Scientist: One glutamate on this target, an AraC family transcriptional regulator from Escherichia coli, meets both chains of our antibody Fv.

Target: MFMSDSCLRKQLSKENLTFKKIMLDIKMKHASLFLRTTDKNIDEISCLVGFNSTSYFIKVFKEYYNTTPKKYNGIYSITQSTLP

Starting design: VH: EVQLEQSGAELMKPGASVKISCKATGYILRNYFMEWIKQRPGHSLEWIGEIDPRFGDTYYNEKVKGKVTFTADASSNTAYMQLSSLTSEDSAVYYCARSTFYDDYWGQGTTLTVSS VL: DIELTQSPATLSVTPGDSVSLSCRASQSSDLASHWYQQKSHESPRLLIKYLFMLMSGIPSRFSGSGSGTDFTLSINSVETEDFGVYFCQQSDHLTWTFGGGTKLDIK

Co-folded model of the target and the binder:
Amino acid sequence: MFMSDSCLRKQLSKENLTFKKIMLDIKMKHASLFLRTTDKNIDEISCLVGFNSTSYFIKVFKEYYNTTPKKYNGIYSITQSTLP
Amino acid sequence: EVQLEQSGAELMKPGASVKISCKATGYILRNYFMEWIKQRPGHSLEWIGEIDPRFGDTYYNEKVKGKVTFTADASSNTAYMQLSSLTSEDSAVYYCARSTFYDDYWGQGTTLTVSS
Amino acid sequence: DIELTQSPATLSVTPGDSVSLSCRASQSSDLASHWYQQKSHESPRLLIKYLFMLMSGIPSRFSGSGSGTDFTLSINSVETEDFGVYFCQQSDHLTWTFGGGTKLDIK
Repeated sequence: MFMSDSCLRKQLSKENLTFKKIMLDIKMKHASLFLRTTDKNIDEISCLVGFNSTSYFIKVFKEYYNTTPKKYNGIYSITQSTLP
Repeated sequence: EVQLEQSGAELMKPGASVKISCKATGYILRNYFMEWIKQRPGHSLEWIGEIDPRFGDTYYNEKVKGKVTFTADASSNTAYMQLSSLTSEDSAVYYCARSTFYDDYWGQGTTLTVSS
Repeated sequence: DIELTQSPATLSVTPGDSVSLSCRASQSSDLASHWYQQKSHESPRLLIKYLFMLMSGIPSRFSGSGSGTDFTLSINSVETEDFGVYFCQQSDHLTWTFGGGTKLDIK
């Protein structure tokens, strides 16, 4: 039995959307790993996990982890926030 | 099971201040950002700003700078938005919302009417 | 600042029709458009996040698409419960922006 062209396109679209969601999951887990285990800056991590925009990366990360990449390790560097 | 319950409707005079509450149940308030959104009758949704209750950081839409203050009280699990120097332009429904990667929850809205 | 322009302002359709609602952003970005539905006297309800993520409990007749500055919400075979106002929304890491809305009316 052959699916209609419209039905086939809907099925492929659903599978593609599922794949994109899984990829975002993986990217966020890798971002977490980089933040916890390296000294890489946010721009580097954004690029390494496959985002074209650091702003978009920060937005997704913020919603995924309910905090920003800068705040992720629960560390607020007083020396970095204080200028002489 | 997550719910955001907002305080009731307010009728205010110009020049006054009002404090709208948003009580969270089903989760710990300080672990999530809280968004505030304004909607005037017949108009679109307008983002007012957000608070990060864990660190106390607040971010406001430039259009409301100096008009709005966000606070949060961990002991009551409640977020607050205070509006000052009220004018008729502040008459609207105000929503609190918690948006995450998987979930999006909105309060029921608080109607504010500012009239002489 | 990002501006979102939705068109048309009102779209009148018969149940069973398939429709597309348009949202155009003033700036190109990787940010996916989010889509909300608001029925009379109700809070907004999120349908789609990040262009393509259908939220839990939202019927599969809703889908999102687009790229660059142009984003579309599609409703395959509109049902009577789908009538209401639809808002697109974008956010960067700092701000949320909503479109002006498209009202979906029964013809």

Colleague: That is E63. Numbering is sequential along each chain; antibody residues carry VH or VL, and the rest are the target's. All structures and outcomes here are model predictions, and real binding may differ.

Scientist: VL D30 hydrogen-bonds to N52, and VL F52 lies against L17, K20, K21 and L24. Is VL D30T with F52M expected to weaken binding?

Colleague: Yes, far weaker binding is predicted, with no reliable pose. Flexible methionine may cover that greasy patch less well than a ring, though threonine could share the blame.

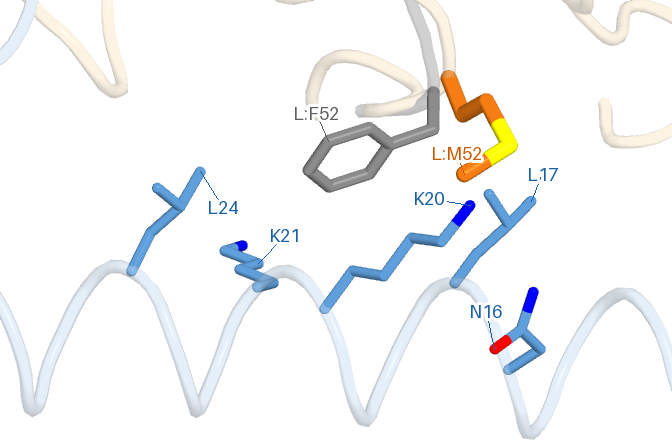
VL F52M near L17, K20, K21 and L24, overlaid on the earlier pose, with the old side chain gray, the new orange and target residues blue. Here and below, any dashes link polar atoms that lie close in one sampled model; the text follows the consensus of the predictions, so the two can differ.

Scientist: VH Y102 hydrogen-bonds to D25 and touches Y64; VL H93 hydrogen-bonds to S55 and touches I58. Would VH Y102F with VL H93D be predicted to lose grip?

Colleague: Its predicted grip loosens, and its placement is uncertain. Losing the hydroxyl or putting a charge beside hydrophobic I58 could be responsible.

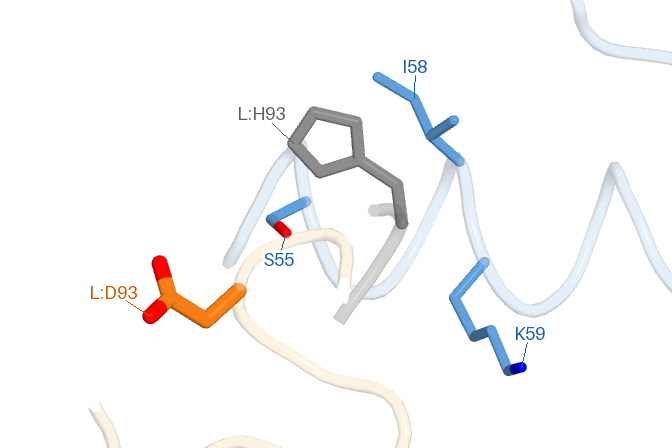
VL H93D near S55, I58 and K59, overlaid on the earlier pose.

Scientist: VH N31 grazes N66, and VL L31 grazes Y56. Any benefit from VH N31Y with VL L31G?

Colleague: No predicted benefit or harm, so the starting design remains the working design. Both positions stay peripheral, which may explain the tolerance. VL D30 gains a hydrogen bond to S53, while VL F52 loses K21.

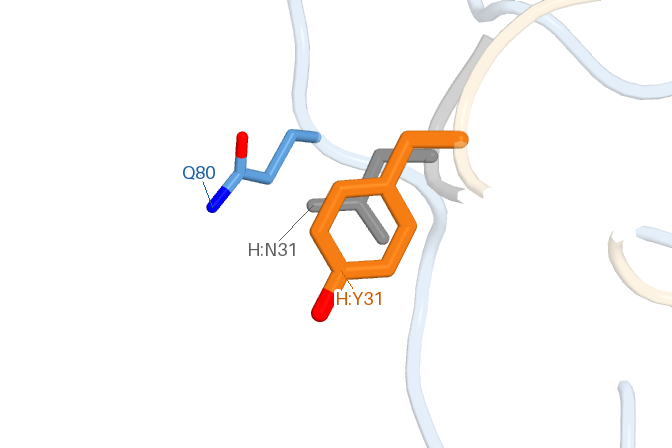
VH N31Y with target Q80.

Scientist: VH F33 rests on K62, N66 and T67, VH F55 on K71, and VH S99 brushes E63. Does combining VH F33L, F55Y and S99K retain, exceed or fall short of the working design's predicted binding?

Colleague: It falls far short in the prediction, without a settled pose. Leucine offers less flat surface, and lysine may crowd the interface.

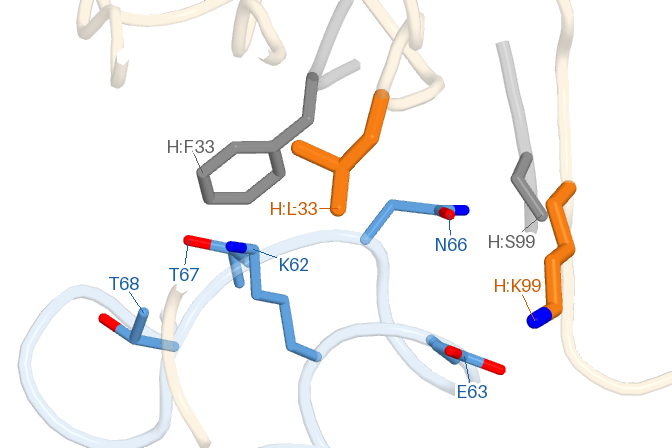
VH F33L and S99K near K62, E63, N66 and T67.

Scientist: VH D57 salt-bridges K71, VL L31 skims Y56, and VL F52 covers the L17 patch. Characterise VH D57Y with VL L31V and F52Y.

Colleague: Severely impaired binding is predicted, with no dependable pose. A charge pair is removed, and the hydroxyl at VL 52 may suit the leucines poorly.

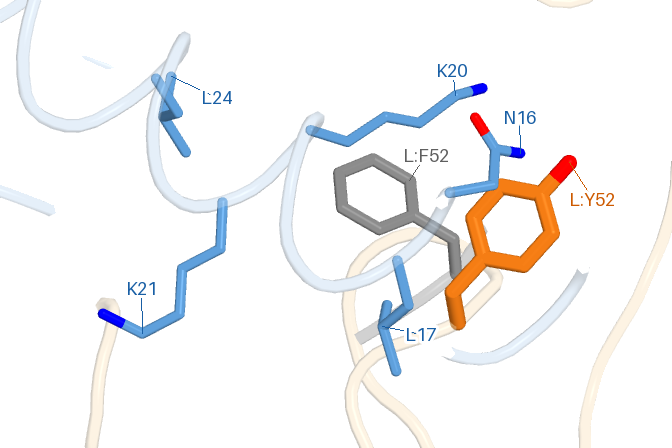
VL F52Y near L17, K20, K21 and L24.

Scientist: Take VL F52Y on that patch again, with VH N31Y at the edge by N66, and VL S91R, replacing a hydrogen bond to K59. Is weaker binding predicted?

Colleague: Yes, it is predicted to be much weaker, and the model cannot place this design reliably. Arginine could repel K59, so VL F52Y's own effect stays unresolved.

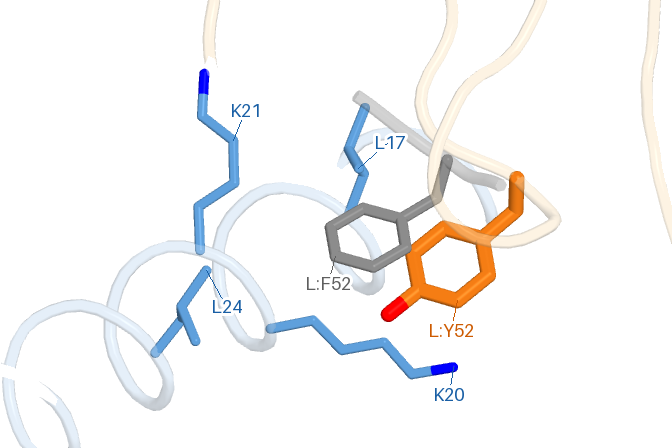
VL F52Y beside L17, K20, K21 and L24.

Scientist: VH F101 contacts L24, V60 and Y64, and its backbone hydrogen-bonds to E63's. VL D30 bonds to N52, and VL S91 to K59. Would VH F101P with VL D30S and S91N be expected to lose grip?

Colleague: The modelled grip loosens greatly, leaving no clear pose. Proline removes both the ring and the backbone NH, a plausible cause among these edits.

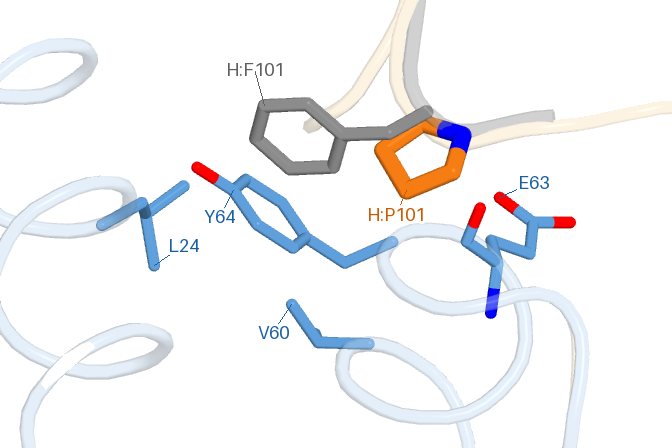
VH F101P near L24, V60, E63 and Y64, overlaid on the earlier pose.

Scientist: VL A32 just reaches Y56, and framework residue VL K49 salt-bridges E63. Any benefit from VL A32I with K49N?

Colleague: None; the pair is a major predicted liability, with uncertain docking. Asparagine cannot balance E63's charge, and isoleucine may be too bulky.

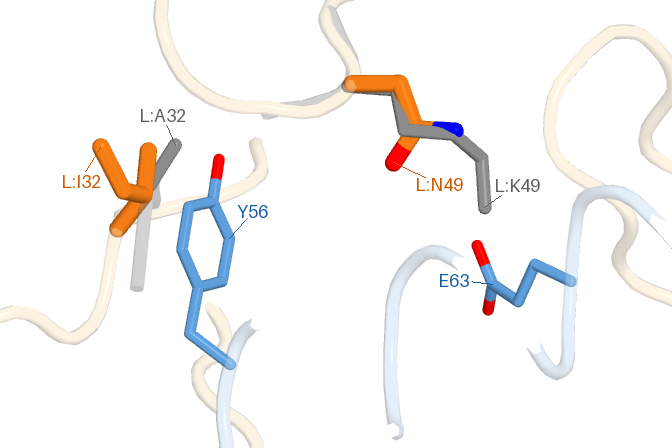
VL A32I and K49N near Y56 and E63, overlaid on the earlier pose.

Scientist: VL Y50 lies on Y56 and V60 and hydrogen-bonds to E63. How does VL Y50K, with A32E at the edge of Y56, compare with the working design?

Colleague: Its computed binding falls far short, with no trustworthy pose. Lysine might pair with E63, but these edits bring charges to a surface that probably prefers nonpolar packing.

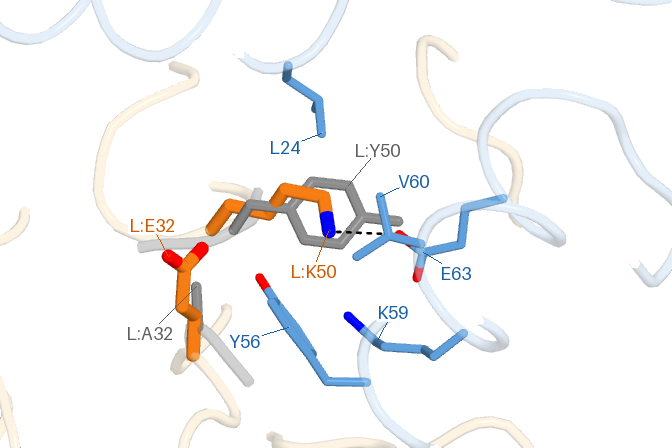
VL Y50K and A32E near Y56, K59, V60 and E63.

Scientist: VH D57 pairs with K71, and VL K49 with E63. Characterise VH D57N with VL K49E.

Colleague: Predicted binding is badly impaired, and the pose is unresolved. One salt-bridge partner is neutralised and the other reversed, probably repelling E63.

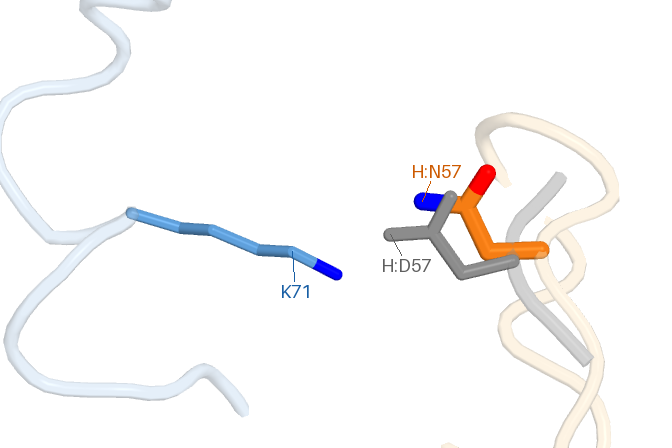
VH D57N near K71, overlaid on the earlier pose.

Scientist: VH F101 sits against L24, V60 and Y64, while VL W96 hardly reaches K59. Is VH F101Y with VL W96Y expected to bind less well?

Colleague: No, better binding is predicted, and this becomes the working design. VH Y101 keeps the backbone bond and hydrogen-bonds to D25, which VH Y102 releases. VL Y96 bonds to K59, and VL D92 to S55. Both new hydroxyls find partners while aromatic bulk remains, which likely helps.

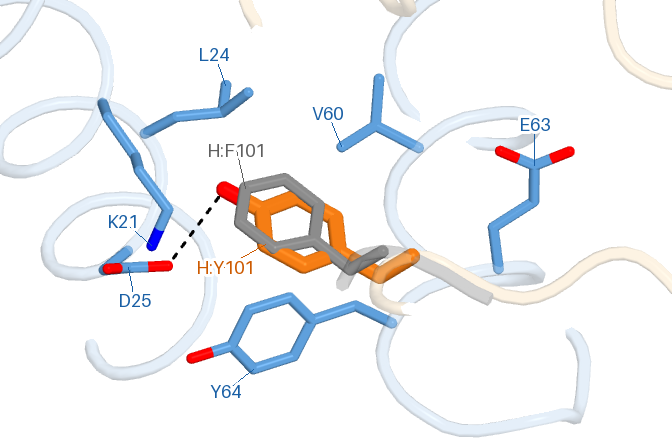
VH F101Y near L24, D25, E63 and Y64.

Scientist: VH F33 now covers K62 and N66, and VL L94 has no lasting contact. Would VH F33P with VL L94N be predicted to lose grip?

Colleague: Yes, its predicted grip loosens sharply. Proline keeps only K62, and asparagine merely brushes S55. The VH D52 bridge to K71 and VH Y101's packing against E63 also go, suggesting the ring supports neighbouring contacts.

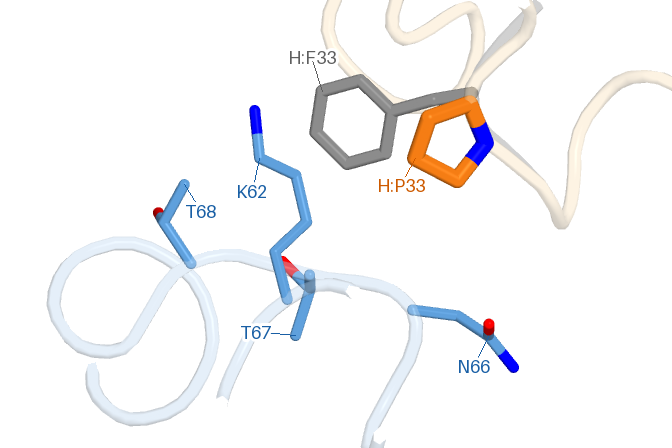
VH F33P near K62, N66 and T67.

Scientist: VH F55 lies along K71 and I75. Any benefit from VH F55R, plus F33S over K62 and N66?

Colleague: None; a large loss is predicted, with no stable placement. Both packing rings disappear, and arginine may repel K71.

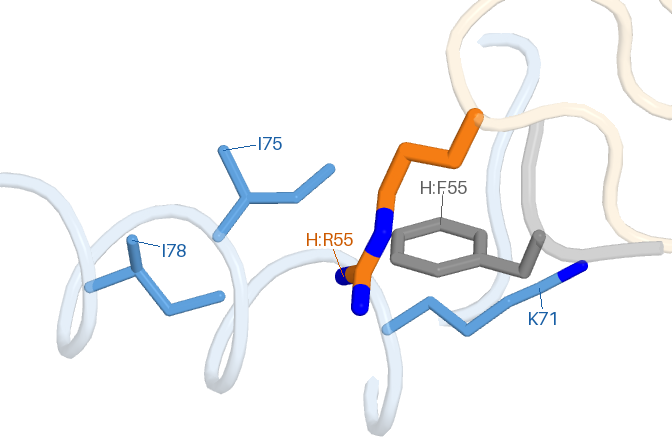
VH F55R near K71, I75 and I78.

Scientist: VH Y101 hydrogen-bonds to D25, and VL D92 to S55. Does VH Y101F with VL D92L retain the working design's computed binding?

Colleague: It falls short in the model. Leucine rests on S55 and Y56, but both hydrogen bonds go, along with VL Y50's contact with L24 and VL M53's with K21. Leaving D25 without its partner may be the cost.

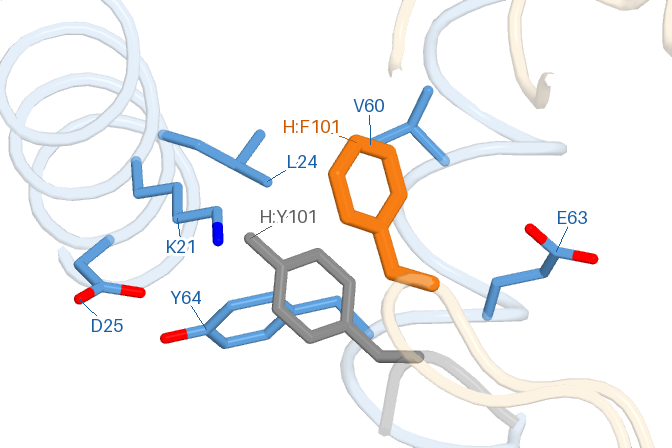
VH Y101F near L24, D25, V60 and E63.

Scientist: VH N31 skims N66, and VH Y102 now only brushes Y64. Characterise VH N31D with Y102F.

Colleague: Improved binding is predicted, and both edits join the working design. Aspartate stays peripheral, while phenylalanine settles against Y64. With VH Y101 serving D25, the hydroxyl at VH 102 is probably dispensable, as it may not have been earlier.

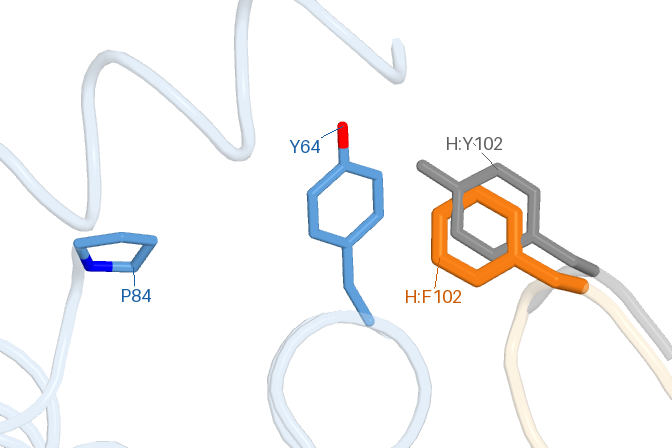
VH Y102F near Y64 and P84.

Scientist: VH E35 grazes K62, VL L31 grazes Y56, and VL Y50 touches L24 and V60 and bonds to E63. Is weaker binding predicted for VH E35I with VL L31I and Y50L?

Colleague: Yes, far weaker binding is predicted. VL L50 keeps only V60, VH I35 makes no steady contact, and VL I31 stays marginal. VH Y101 loses V60, and VL M53 loses K21. Tyrosine's combined packing and hydrogen bonding seem hard to replace.

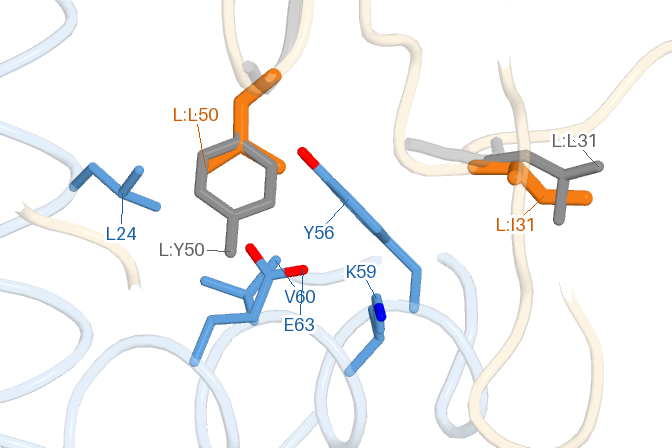
VL Y50L and L31I near L24, Y56, V60 and E63.

Scientist: VH Y32 rests on N66, VL L51 has no regular contact, and VL D92 bonds to S55. Would VH Y32F with VL L51A and D92L be expected to lose grip?

Colleague: No, the predicted grip tightens, making this the working design. VH F32 keeps N66, and VL A51 stays clear. VL L92 lies on S55 and Y56, and VL D30 and L31 close onto Y56. Burying that ring may outweigh the hydrogen bonds lost from VL 91, 92 and 93, though no edit is isolated.

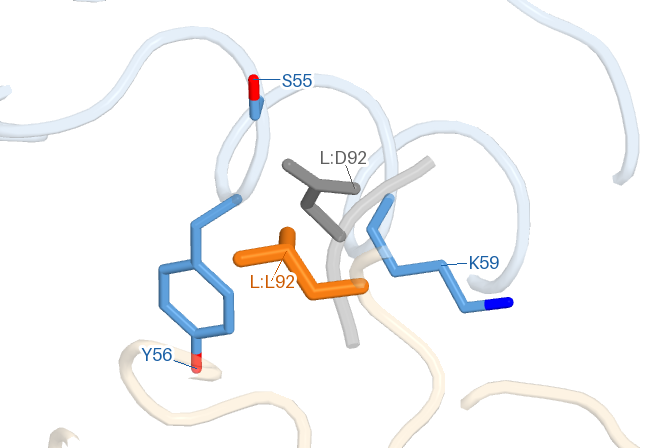
VL D92L near S55, Y56 and K59.

Scientist: Which design is best overall?

Colleague: That one, carrying VH N31D, Y32F, F101Y and Y102F with VL L51A, D92L and W96Y. Its predicted binding is far better than the starting design's, with moderate confidence in the interface.

Final design: VH: EVQLEQSGAELMKPGASVKISCKATGYILRDFFMEWIKQRPGHSLEWIGEIDPRFGDTYYNEKVKGKVTFTADASSNTAYMQLSSLTSEDSAVYYCARSTYFDDYWGQGTTLTVSS VL: DIELTQSPATLSVTPGDSVSLSCRASQSSDLASHWYQQKSHESPRLLIKYAFMLMSGIPSRFSGSGSGTDFTLSINSVETEDFGVYFCQQSLHLTYTFGGGTKLDIK

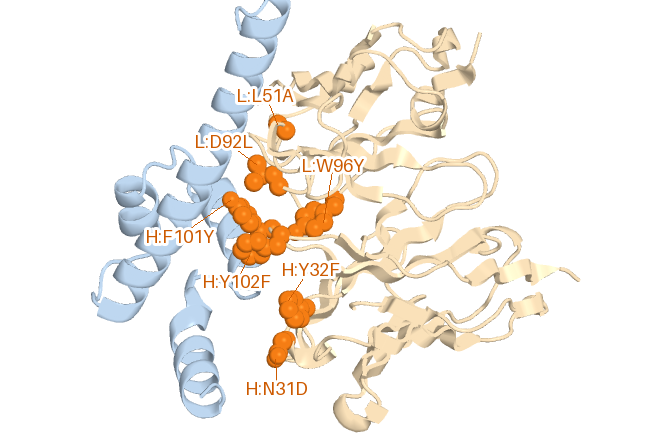
The final complex, target pale blue and binder pale orange, with changed side chains as orange spheres.

Scientist: What does this target want from a binder?

Colleague: The predictions favor an aromatic centre: tyrosine at VH 101 for D25 and the L24, V60 and Y64 surface, phenylalanine beside it at VH 102, and tyrosines at VL 50 and 96 for E63 and K59. They favor keeping phenylalanines at VH 33, VH 55 and VL 52, with nonpolar cover for Y56, as at VL 92. Charges should stay complementary: VL K49 for E63, VH E50 for K62, and VH D52 and D57 for K71.

They disfavor proline or smaller side chains in place of those rings, broken salt bridges, and positive charges facing the target's lysines. Since edits come in groups, each single preference remains an inference.